The target is a rhodanese domain-containing protein from Bacteria, and the binder is a nanobody.

Target sequence: MQAPPVHQRDFIMVFRNILPLVMNLESISTEELNGILAQENVHVFDMNDSSRWQQTHIPGAQNLDPNSISESDLNADKNSTLVFYCSNPMCRKAPNAAKKVKGMGFNDVRVLSAGITGWMSDGYEVEAA

Starting nanobody sequence: QVQLVESGGGLAKPGGSLRLSCVATGTISSIYNMGWYRQAPGKDRELVAEISSRGITKYADSVKGRFTISRDDAKNAVYLQMSDLKSEDTAVYYCNILEFLPFDDDFEIYNYWGQGTRVTVSS

Co-folded model of the target and the binder:
């Protein structure tokens, strides 16, 4: 199956991984994240505003302020899998947060570029607070 | 503004069949879940059936094996095929659609309800 042409306006969001690719960040697909979400060593961080996180978030995701993340906020060892997401593939909050967290020495930092809207578009379960 | 239009309700005899339809009017971007709820007089609204964008269905125990939900994303429509109708199925049936809208670095969530279509099952 061929990917849709990039020049079509309706498909500007088809390439979910452009931002992490150009930032040299690891990405994770919605399918892969759904498959590992229940593992104790997987920590998912929602970079959306608190009001958005309250409306809908990936099950178990912690809401953190992307502009003030400290190592203690993550509450995870350096070999845990840390996944960051925000709204959609054009959102820079999650890639920026992931870059900062890699700089703190975490070894497995990934971006869900699809964001919460891609997660919902792919039909995976959400929580509300 | 999106509006949901239900149709297909009416009077049926026990053991009969009806097919409910719900079509979203207006511009709608991305639909998450679609479903049917019902409310009998003096009762709380209850889930009847729900279908995810992946086609995963959930049914109330009281309708399992008798009702079938389906969706047509090209038409922004959800359907409820009701078979082996019983008097306890008498209610106003409401469709429900959840829309989400990504934009810039944010998003919106919209939860739409129809006006209802009456189903009456009596001998």
């Amino acid at each position: 199956m061929q990917a849709p042409p990039v020049h079509q306006r309706d498909f500007i969001m088809v390439f979910r991984n452009i931002l992490p690719l150009v930032m040299n960040l690891e990405s994770i697909s919605t399918e892969e994240l759904n498959g590992i979400l229940a593992q104790e060593n997987v920590h998912v961080f929602d970079m959306n505003d608190s009001s958005r996180w309250q409306q809908t978030h990936i099950p178990g995701a912690q809401n953190l302020d992307p502009n003030s993340i400290s190592e203690s906020d993550l509450n995870a060892d350096k070999n845990s899998t840390l996944v960051f997401y925000c709204s959609n593939p054009m959102c820079r909050k999650a890639p920026n947060a992931a870059k900062k967290v890699k700089g703190m020495g975490f070894n497995d930092v990934r971006v869900l570029s699809a964001g919460i809207t891609g997660w919902m578009s792919d039909g995976y379960e959400v929580e509300a607070a | 503004q999106v509006q949901l239009v239900e149709s297909g309700g009416g009077l049926a005899k026990p053991g009969g069949s009806l097919r409910l339809s719900c079509v979203a009017t207006g511009t709608i971007s991305s639909i998450y879940n679609m479903g049917w709820y019902r409310q009998a007089p003096g009762k709380d609204r209850e889930l009847v059936a729900e279908i995810s964008s992946r086609g995963i269905t959930k049914y109330a125990d009281s309708v399992k094996g008798r009702f079938t939900i389906s969706r047509d994303d090209a038409k922004n429509a959800v359907y409820l095929q009701m078979s082996d109708l019983k008097s306890e199925d008498t209610a106003v049936y409401y469709c429900n659609i959840l829309e989400f809208l990504p934009f810039d670095d944010d998003f919106e969530i919209y939860n739409y309800w129809g006006q209802g279509t009456r189903v009456t099952v009596s001998s």

Everything below is computed, not measured: the structures are modelled, and the rankings rest on a model's own score for the interface.

## Candidate 1: D106E/I109Y

The first candidate carried two substitutions in the binder's CDR3, D106E and I109Y. Together they were predicted to be strongly damaging, so the starting design remained the best design so far. Binder D106 had formed a salt bridge with target R52, and its backbone hydrogen-bonded to target S87; binder I109 had packed on target T56 and M120. The model could not place the new side chains with confidence. Glutamate keeps the charge but is longer, and tyrosine is much bulkier than isoleucine, so a poorer fit is a plausible cause, though the pair cannot be separated.

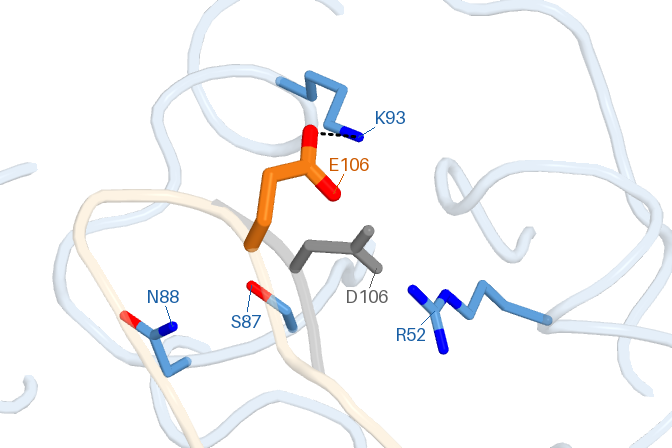
Close-up of D106E, with the old side chain gray, the new one orange and the target's residues, including R52 and S87, blue. Here and below, any dashes link polar atoms that lie close in one sampled model; the discussion ignores those that don't recur across predictions.

## Candidate 2: D105N/F107Y

Next came D105N and F107Y, again in CDR3. This candidate ranked worse than the best design so far and was set aside. In that design, binder D105 lay against target C91, while the ring of F107 packed among target N48, R52, T56, S87, I116 and T117, and its backbone hydrogen-bonded to R52. The variant's own contacts could not be read reliably. Asparagine lacks aspartate's negative charge, which may matter near the basic residues R92 and K93 of the target, but the trial does not show which substitution was responsible.

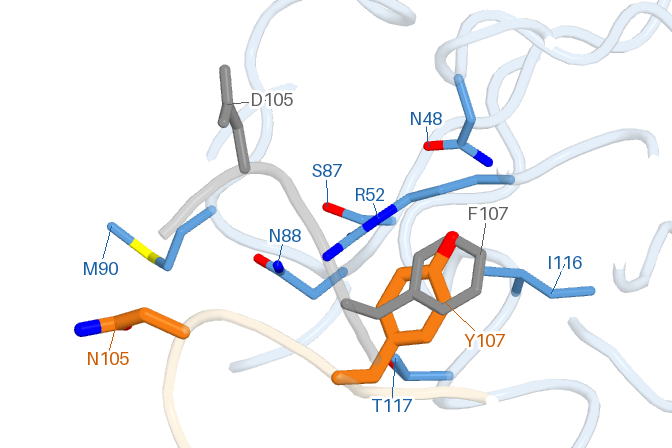
Close-up of F107Y and D105N, with target residues including R52, S87, I116 and T117.

## Candidate 3: R54E/P102G

Here R54E in CDR2 was paired with P102G in CDR3. Predicted affinity decreased greatly, and the best design so far was kept. The side chain of binder R54 had hydrogen-bonded to the backbone of target D122 and packed along D122, G123 and Y124; binder P102 had packed on target N88 and T117. No trustworthy placement emerged for either replacement. R54E reverses a charge beside an acidic target residue, so repulsion from D122 is a reasonable suspicion, with the loss of proline's ring as a possible second cost.

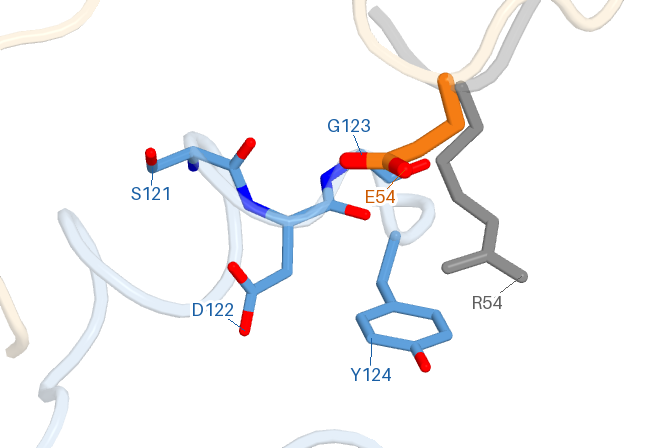
Close-up of R54E, laid onto the earlier design's pose, near target D122, G123 and Y124.

## Candidate 4: F100E

This candidate had a single substitution, F100E, in CDR3. It ranked far worse and was not carried forward. The aromatic ring of binder F100 had packed on target T117, M120 and S121. The model gave no dependable position for the glutamate. With only one change, the drop can be assigned to this position: a charged side chain is probably a poor replacement for a large nonpolar one that sits against a methionine.

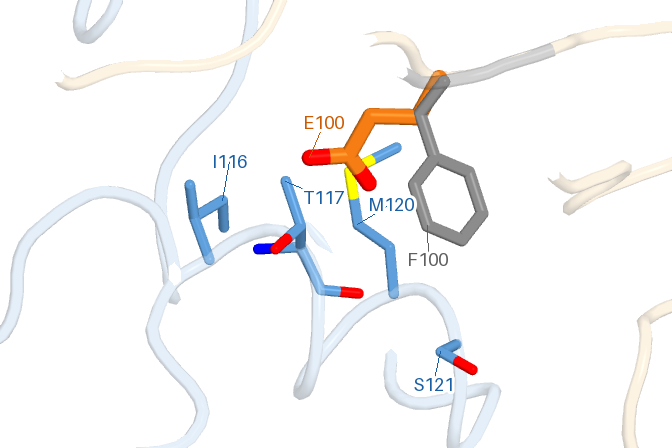
Close-up of F100E, laid onto the earlier design's pose, near target T117, M120 and S121.

## Candidate 5: I28L/I56R

I28L in CDR1 and I56R in CDR2 were tried together. The pair was predicted to improve binding and became the best design so far. Neither isoleucine had made a steady contact with the target. Leucine at 28 made none either, but the side chain of R56 now hydrogen-bonded to the backbone of target G123. Arginine's polar, positively charged group may suit this region, where D122 and E125 are acidic. The contacts favor R56 as the source of the gain, but the two substitutions were not tested apart.

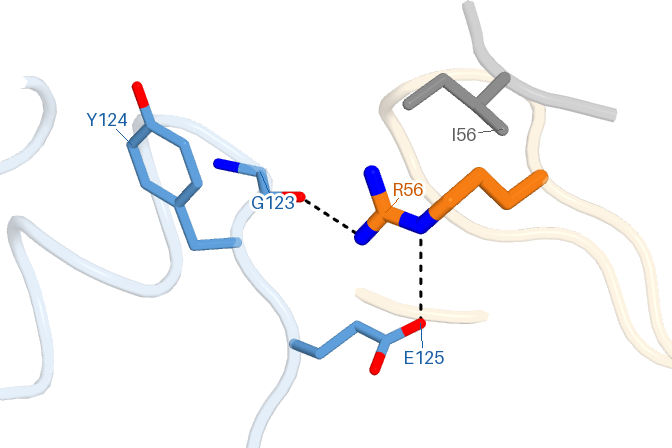
Close-up of I56R, with target G123, Y124 and E125.

## Candidate 6: F107Y

F107Y was now tested alone, on the improved background. By the score it was inferior to the best design so far, which stayed in place. The backbone hydrogen bond from binder position 107 to target R52 survived, and the tyrosine side chain added one to the backbone of R52. Packing on R52, S87, I116 and T117 also remained, while contacts with N48 and T56 disappeared. The lost packing may have outweighed the added hydrogen bond, at least in this background.

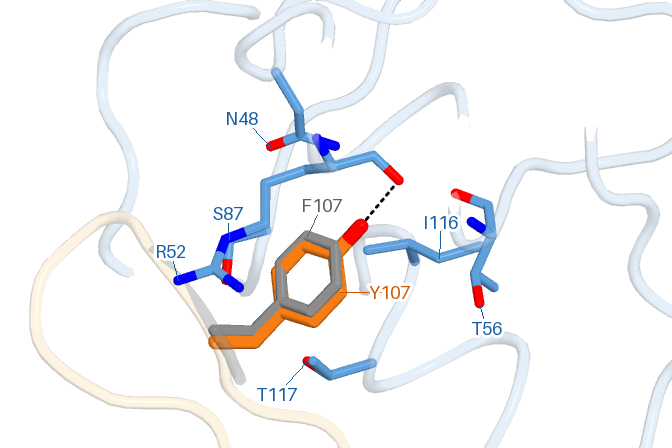
Close-up of F107Y, with target residues including N48, R52, T56 and I116.

## Candidate 7: D105L

Binder D105, in CDR3, was replaced by leucine. The substitution was predicted to be severely damaging and was dropped. In the best design so far, D105 packed on target C91 and K93. The modelled position of the leucine was too uncertain to interpret. The change removes a negative charge close to a lysine, a likely cost that would also be consistent with the poor showing of D105N in its pair.

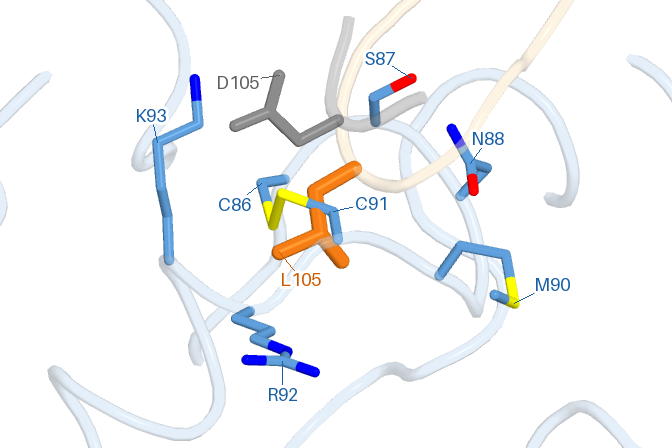
Close-up of D105L, laid onto the earlier design's pose, near target C91, R92 and K93.

## Candidate 8: Y32E/D106N

This pair joined Y32E in CDR1 to D106N in CDR3. It ranked far worse, leaving the best design so far unchanged. Binder Y32 had packed on target M120 and V126, and its side chain had hydrogen-bonded to the backbone of Y124 and V126. D106 still had its salt bridge with R52 and its backbone hydrogen bond to S87. Neither new residue could be located securely. Asparagine cannot form a salt bridge with R52, and glutamate lacks tyrosine's aromatic ring; either loss could have contributed.

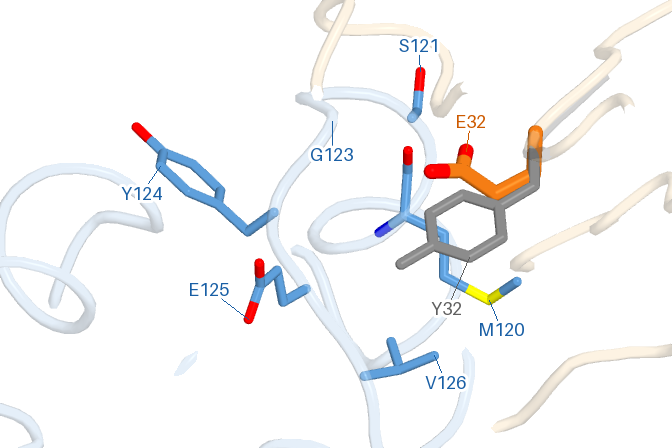
Close-up of Y32E, laid onto the earlier design's pose, near target M120, Y124 and V126.

## Candidate 9: F100L/I109L

Two CDR3 residues became leucine: F100L and I109L. Predicted binding was greatly impaired, and the candidate was rejected. Binder F100 had packed on target T117, M120 and S121, and I109 on T56 and M120, so both residues touched the same methionine. The replacements had no reliable modelled contacts. Both stay nonpolar, which suggests that shape matters here as well as greasiness: leucine has no aromatic ring and branches differently from isoleucine. The share of each change is unknown.

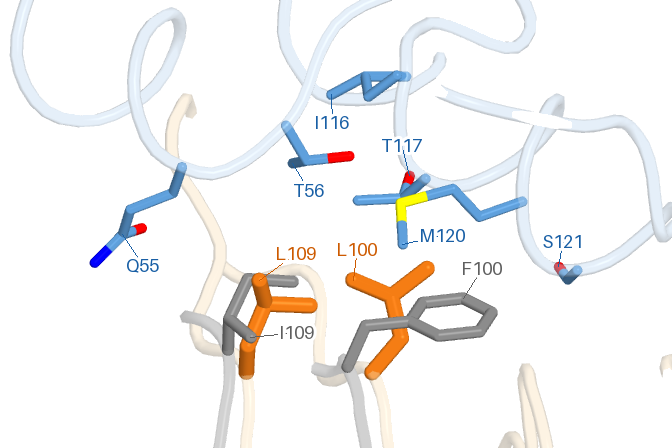
Close-up of F100L and I109L, with target residues including T56, T117 and M120.

## Candidate 10: P102I/F107P

P102I and F107P were introduced together in CDR3. The result was far inferior by the score, and the best design so far was retained. Binder P102 had packed on target N88 and T117, while F107 had filled its broad contact with N48, R52, T56, S87, I116 and T117 and made its backbone hydrogen bond to R52. The model offered no firm placement for the new residues. Losing the aromatic ring at 107 is a likely part of the cost, but the effect of isoleucine at 102 remains unresolved.

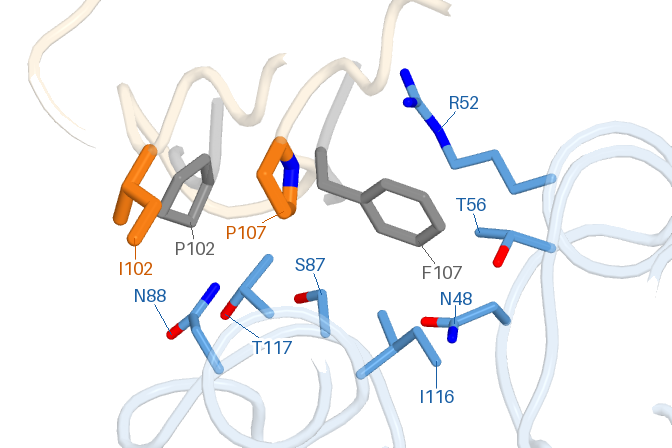
Close-up of F107P and P102I, with target residues including R52, N88, I116 and T117.

## Candidate 11: S29Y

S29Y changed a small CDR1 residue to a large aromatic one. Predicted affinity increased, and this became the best design so far. Neither the old serine nor the new tyrosine made a steady contact with the target; instead, the whole pose shifted. Binder N33 gained a side-chain hydrogen bond to the backbone of target M120, and R54 gained a salt bridge with D122, though it also came close to the like-charged R16. Y32 lost its packing on M120 and its hydrogen bonds to Y124 and V126. The new contacts may account for the gain, but they do not show how Y29 brought about the shift.

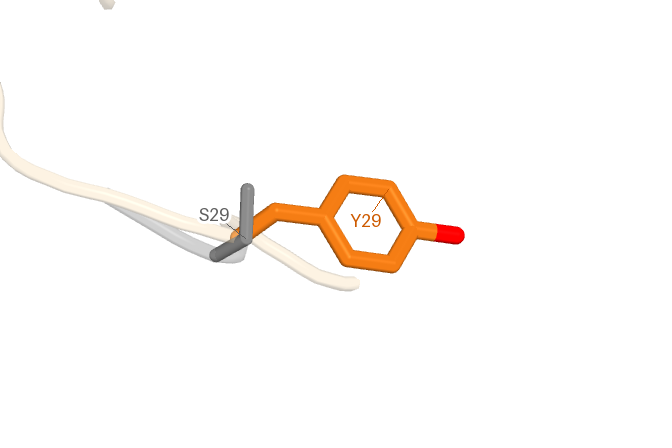
Close-up of S29Y, with the old binder laid onto the new pose and no target residue close enough to be drawn.

## Candidate 12: R56M

R56M replaced the CDR2 arginine with methionine. It ranked worse than the best design so far and went no further. In the shifted pose, binder R56 packed on target Y124, and so did methionine. Elsewhere, binder D73 gained a salt bridge with target R9, while P102 lost its packing on T117. These contacts explain the decline only in part; the loss of arginine's positive charge near acidic target residues may also contribute.

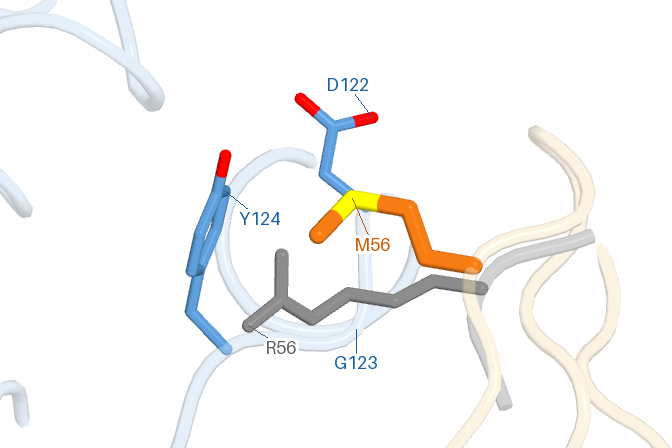
Close-up of R56M, with target D122, G123 and Y124.

## Candidate 13: R54Y/K58R

Two basic CDR2 residues were altered, R54Y and K58R. The pair was predicted to be highly damaging, so the best design so far stood. Binder R54 had held a salt bridge with target D122 despite lying near R16, and K58 had held one with E125. Tyrosine at 54 packed on R9 and M13 instead, while arginine at 58 made only marginal contact with G123 and E125. Binder S53 also lost its hydrogen bond to the backbone of S121, and P102 its packing on T117. The loss of both salt bridges is a plausible main cost, shared in unknown proportion.

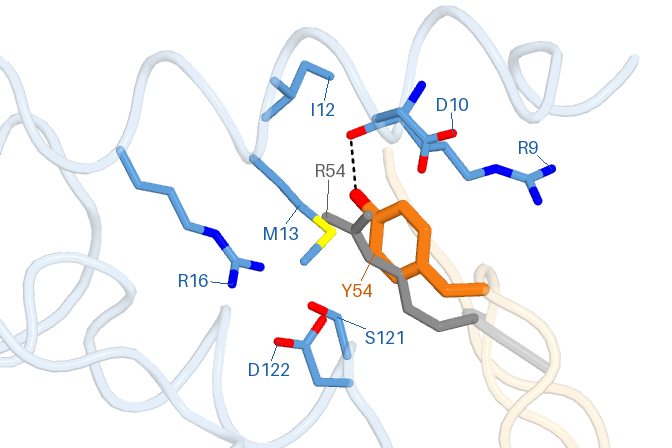
Close-up of R54Y, with target residues including R9, M13, R16 and D122.

## Candidate 14: S53G

S53G removed a small polar side chain from CDR2. It was predicted to be tolerated, ranking about level with the best design so far, which was kept. The side chain of binder S53 had hydrogen-bonded to the backbone of target S121. Glycine has no such side chain, but its backbone hydrogen-bonded to the backbone of S121 instead. Binder I31 also gained packing on R9, and R54 on M13. This replacement bond probably helps explain why so little changed.

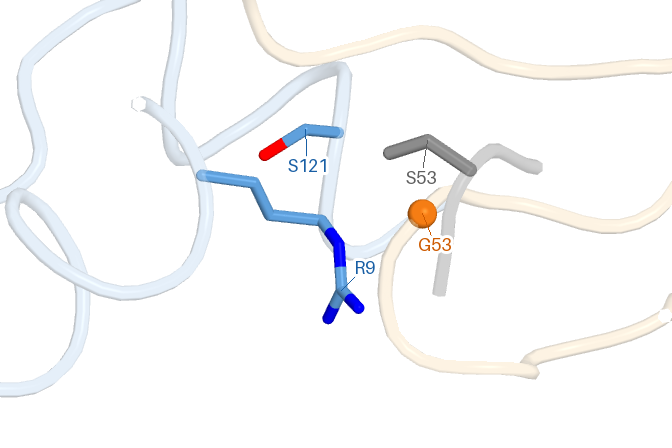
Close-up of S53G, with target R9 and S121.

## Candidate 15: I109E

I109E put an acidic residue in place of a nonpolar one in CDR3. Predicted affinity decreased, and the substitution was not adopted. Binder I109 had packed on target M120, whereas glutamate made only slight contact with it. The pose shifted too: R54 gained packing on M13, F107 on M120, and the backbone of D106 a hydrogen bond to N88. Against this, E108 lost its salt bridge with R52, P102 its packing on T117, and F107 its packing on T56. A charged group is probably a poor partner for the methionine.

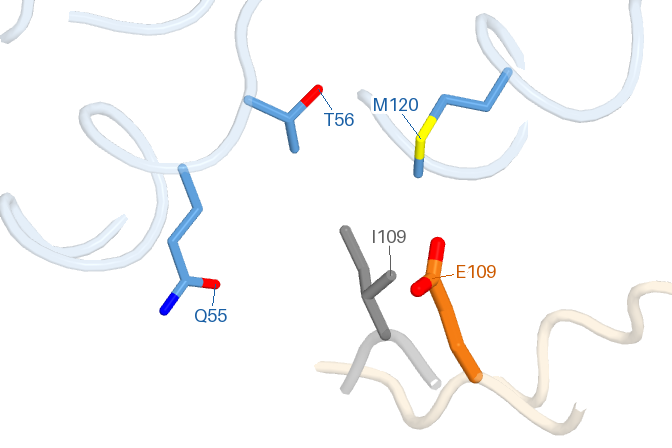
Close-up of I109E, with target Q55, T56 and M120.

## Candidate 16: D104G/F107Y

D104G was combined with F107Y, both in CDR3. The pair was predicted to be advantageous and became the best design so far. Binder D104 had bonded to target N88 through its backbone, and glycine kept that hydrogen bond. At 107, the backbone bond to R52 and the packing on R52, S87, I116 and T117 persisted, while packing on T56 was lost. S52 gained a side-chain hydrogen bond to the backbone of D122, and P102 lost its contact with T117. Glycine may be acceptable because the backbone made the contact at 104. The contacts do not settle why F107Y fared better here than alone on the earlier background.

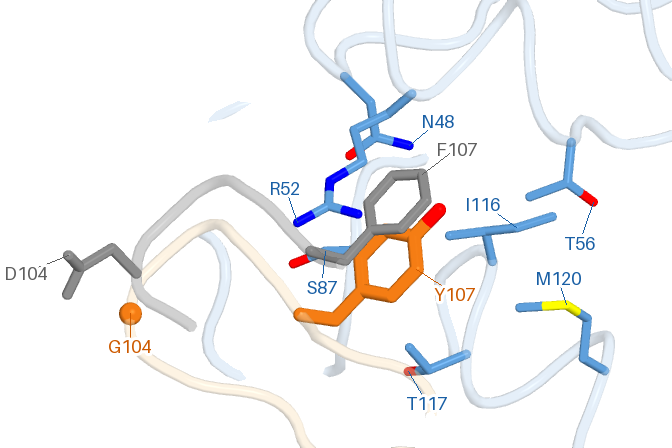
Close-up of F107Y and D104G, with target residues including R52, S87, I116 and T117.

## Candidate 17: N33I

N33I exchanged a polar CDR1 residue for a nonpolar one. It ranked far worse, and the best design so far was unchanged. The side chain of binder N33 had hydrogen-bonded to the backbone of target M120 and packed on S121. Isoleucine kept the packing but lost the hydrogen bond, which its side chain cannot form. That loss is the likeliest reason for the drop.

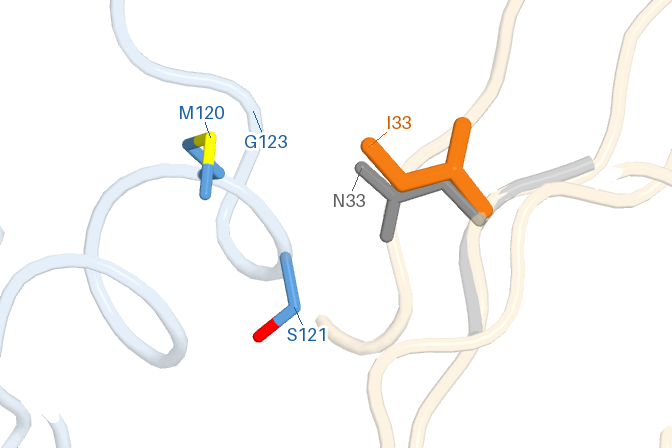
Close-up of N33I, with target M120, S121 and G123.

## The final design

The overall best was the design from candidate 16, carrying I28L/S29Y/I56R/D104G/F107Y relative to the start. It ranked far better than the starting design, with moderate confidence in its modelled interface.

Final nanobody sequence: QVQLVESGGGLAKPGGSLRLSCVATGTLYSIYNMGWYRQAPGKDRELVAEISSRGRTKYADSVKGRFTISRDDAKNAVYLQMSDLKSEDTAVYYCNILEFLPFGDDYEIYNYWGQGTRVTVSS

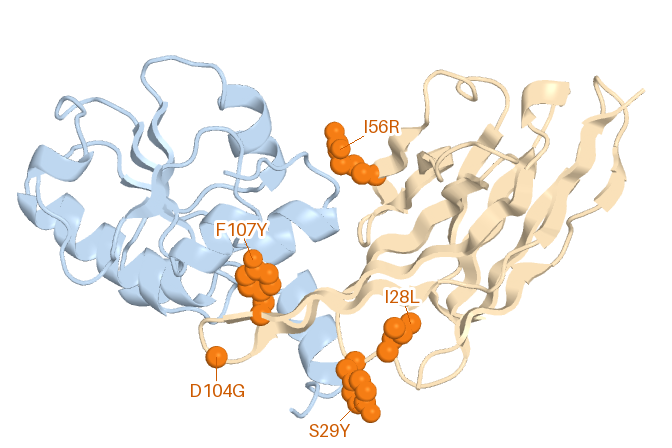
The whole final complex, with the target pale blue, the binder pale orange and the side chains that differ from the start shown as orange spheres.

## What this target wants from a binder

The predictions favor a CDR3 that combines acidic and nonpolar side chains. Aspartate at 105 and 106 and glutamate at 108 suit the basic surface around target R52 and K93. The evidence is firmest at 105, where leucine alone was very costly; 106 was altered only in pairs, and 108 was never changed. Position 107 favors an aromatic residue, with the choice between phenylalanine and tyrosine depending on the background. Phenylalanine at 100 and isoleucine at 109 suit the area around M120, where glutamate was unfavorable at either position. Proline at 102 is best kept, though it was tested only in pairs. Glycine at 104 is acceptable alongside Y107, but its own contribution is unknown.

In CDR2, the predictions favor positive charge facing the target's acidic D122 and E125: arginine at 54 and 56 and lysine at 58. The case for R56 is supported by the decline with methionine, while 54 and 58 were changed only in pairs. Position 53 can be serine or glycine.

In CDR1, asparagine at 33 should keep its hydrogen bond to the backbone of M120. Tyrosine at 29 is favored, although its benefit seems to come through a changed pose. The value of leucine at 28 is unresolved, as is the need for tyrosine at 32, whose replacement was tested only in a pair and before the pose shifted.

The main things to avoid are acidic side chains against M120, loss of negative charge near R52 and K93, and loss of positive charge near D122 and E125.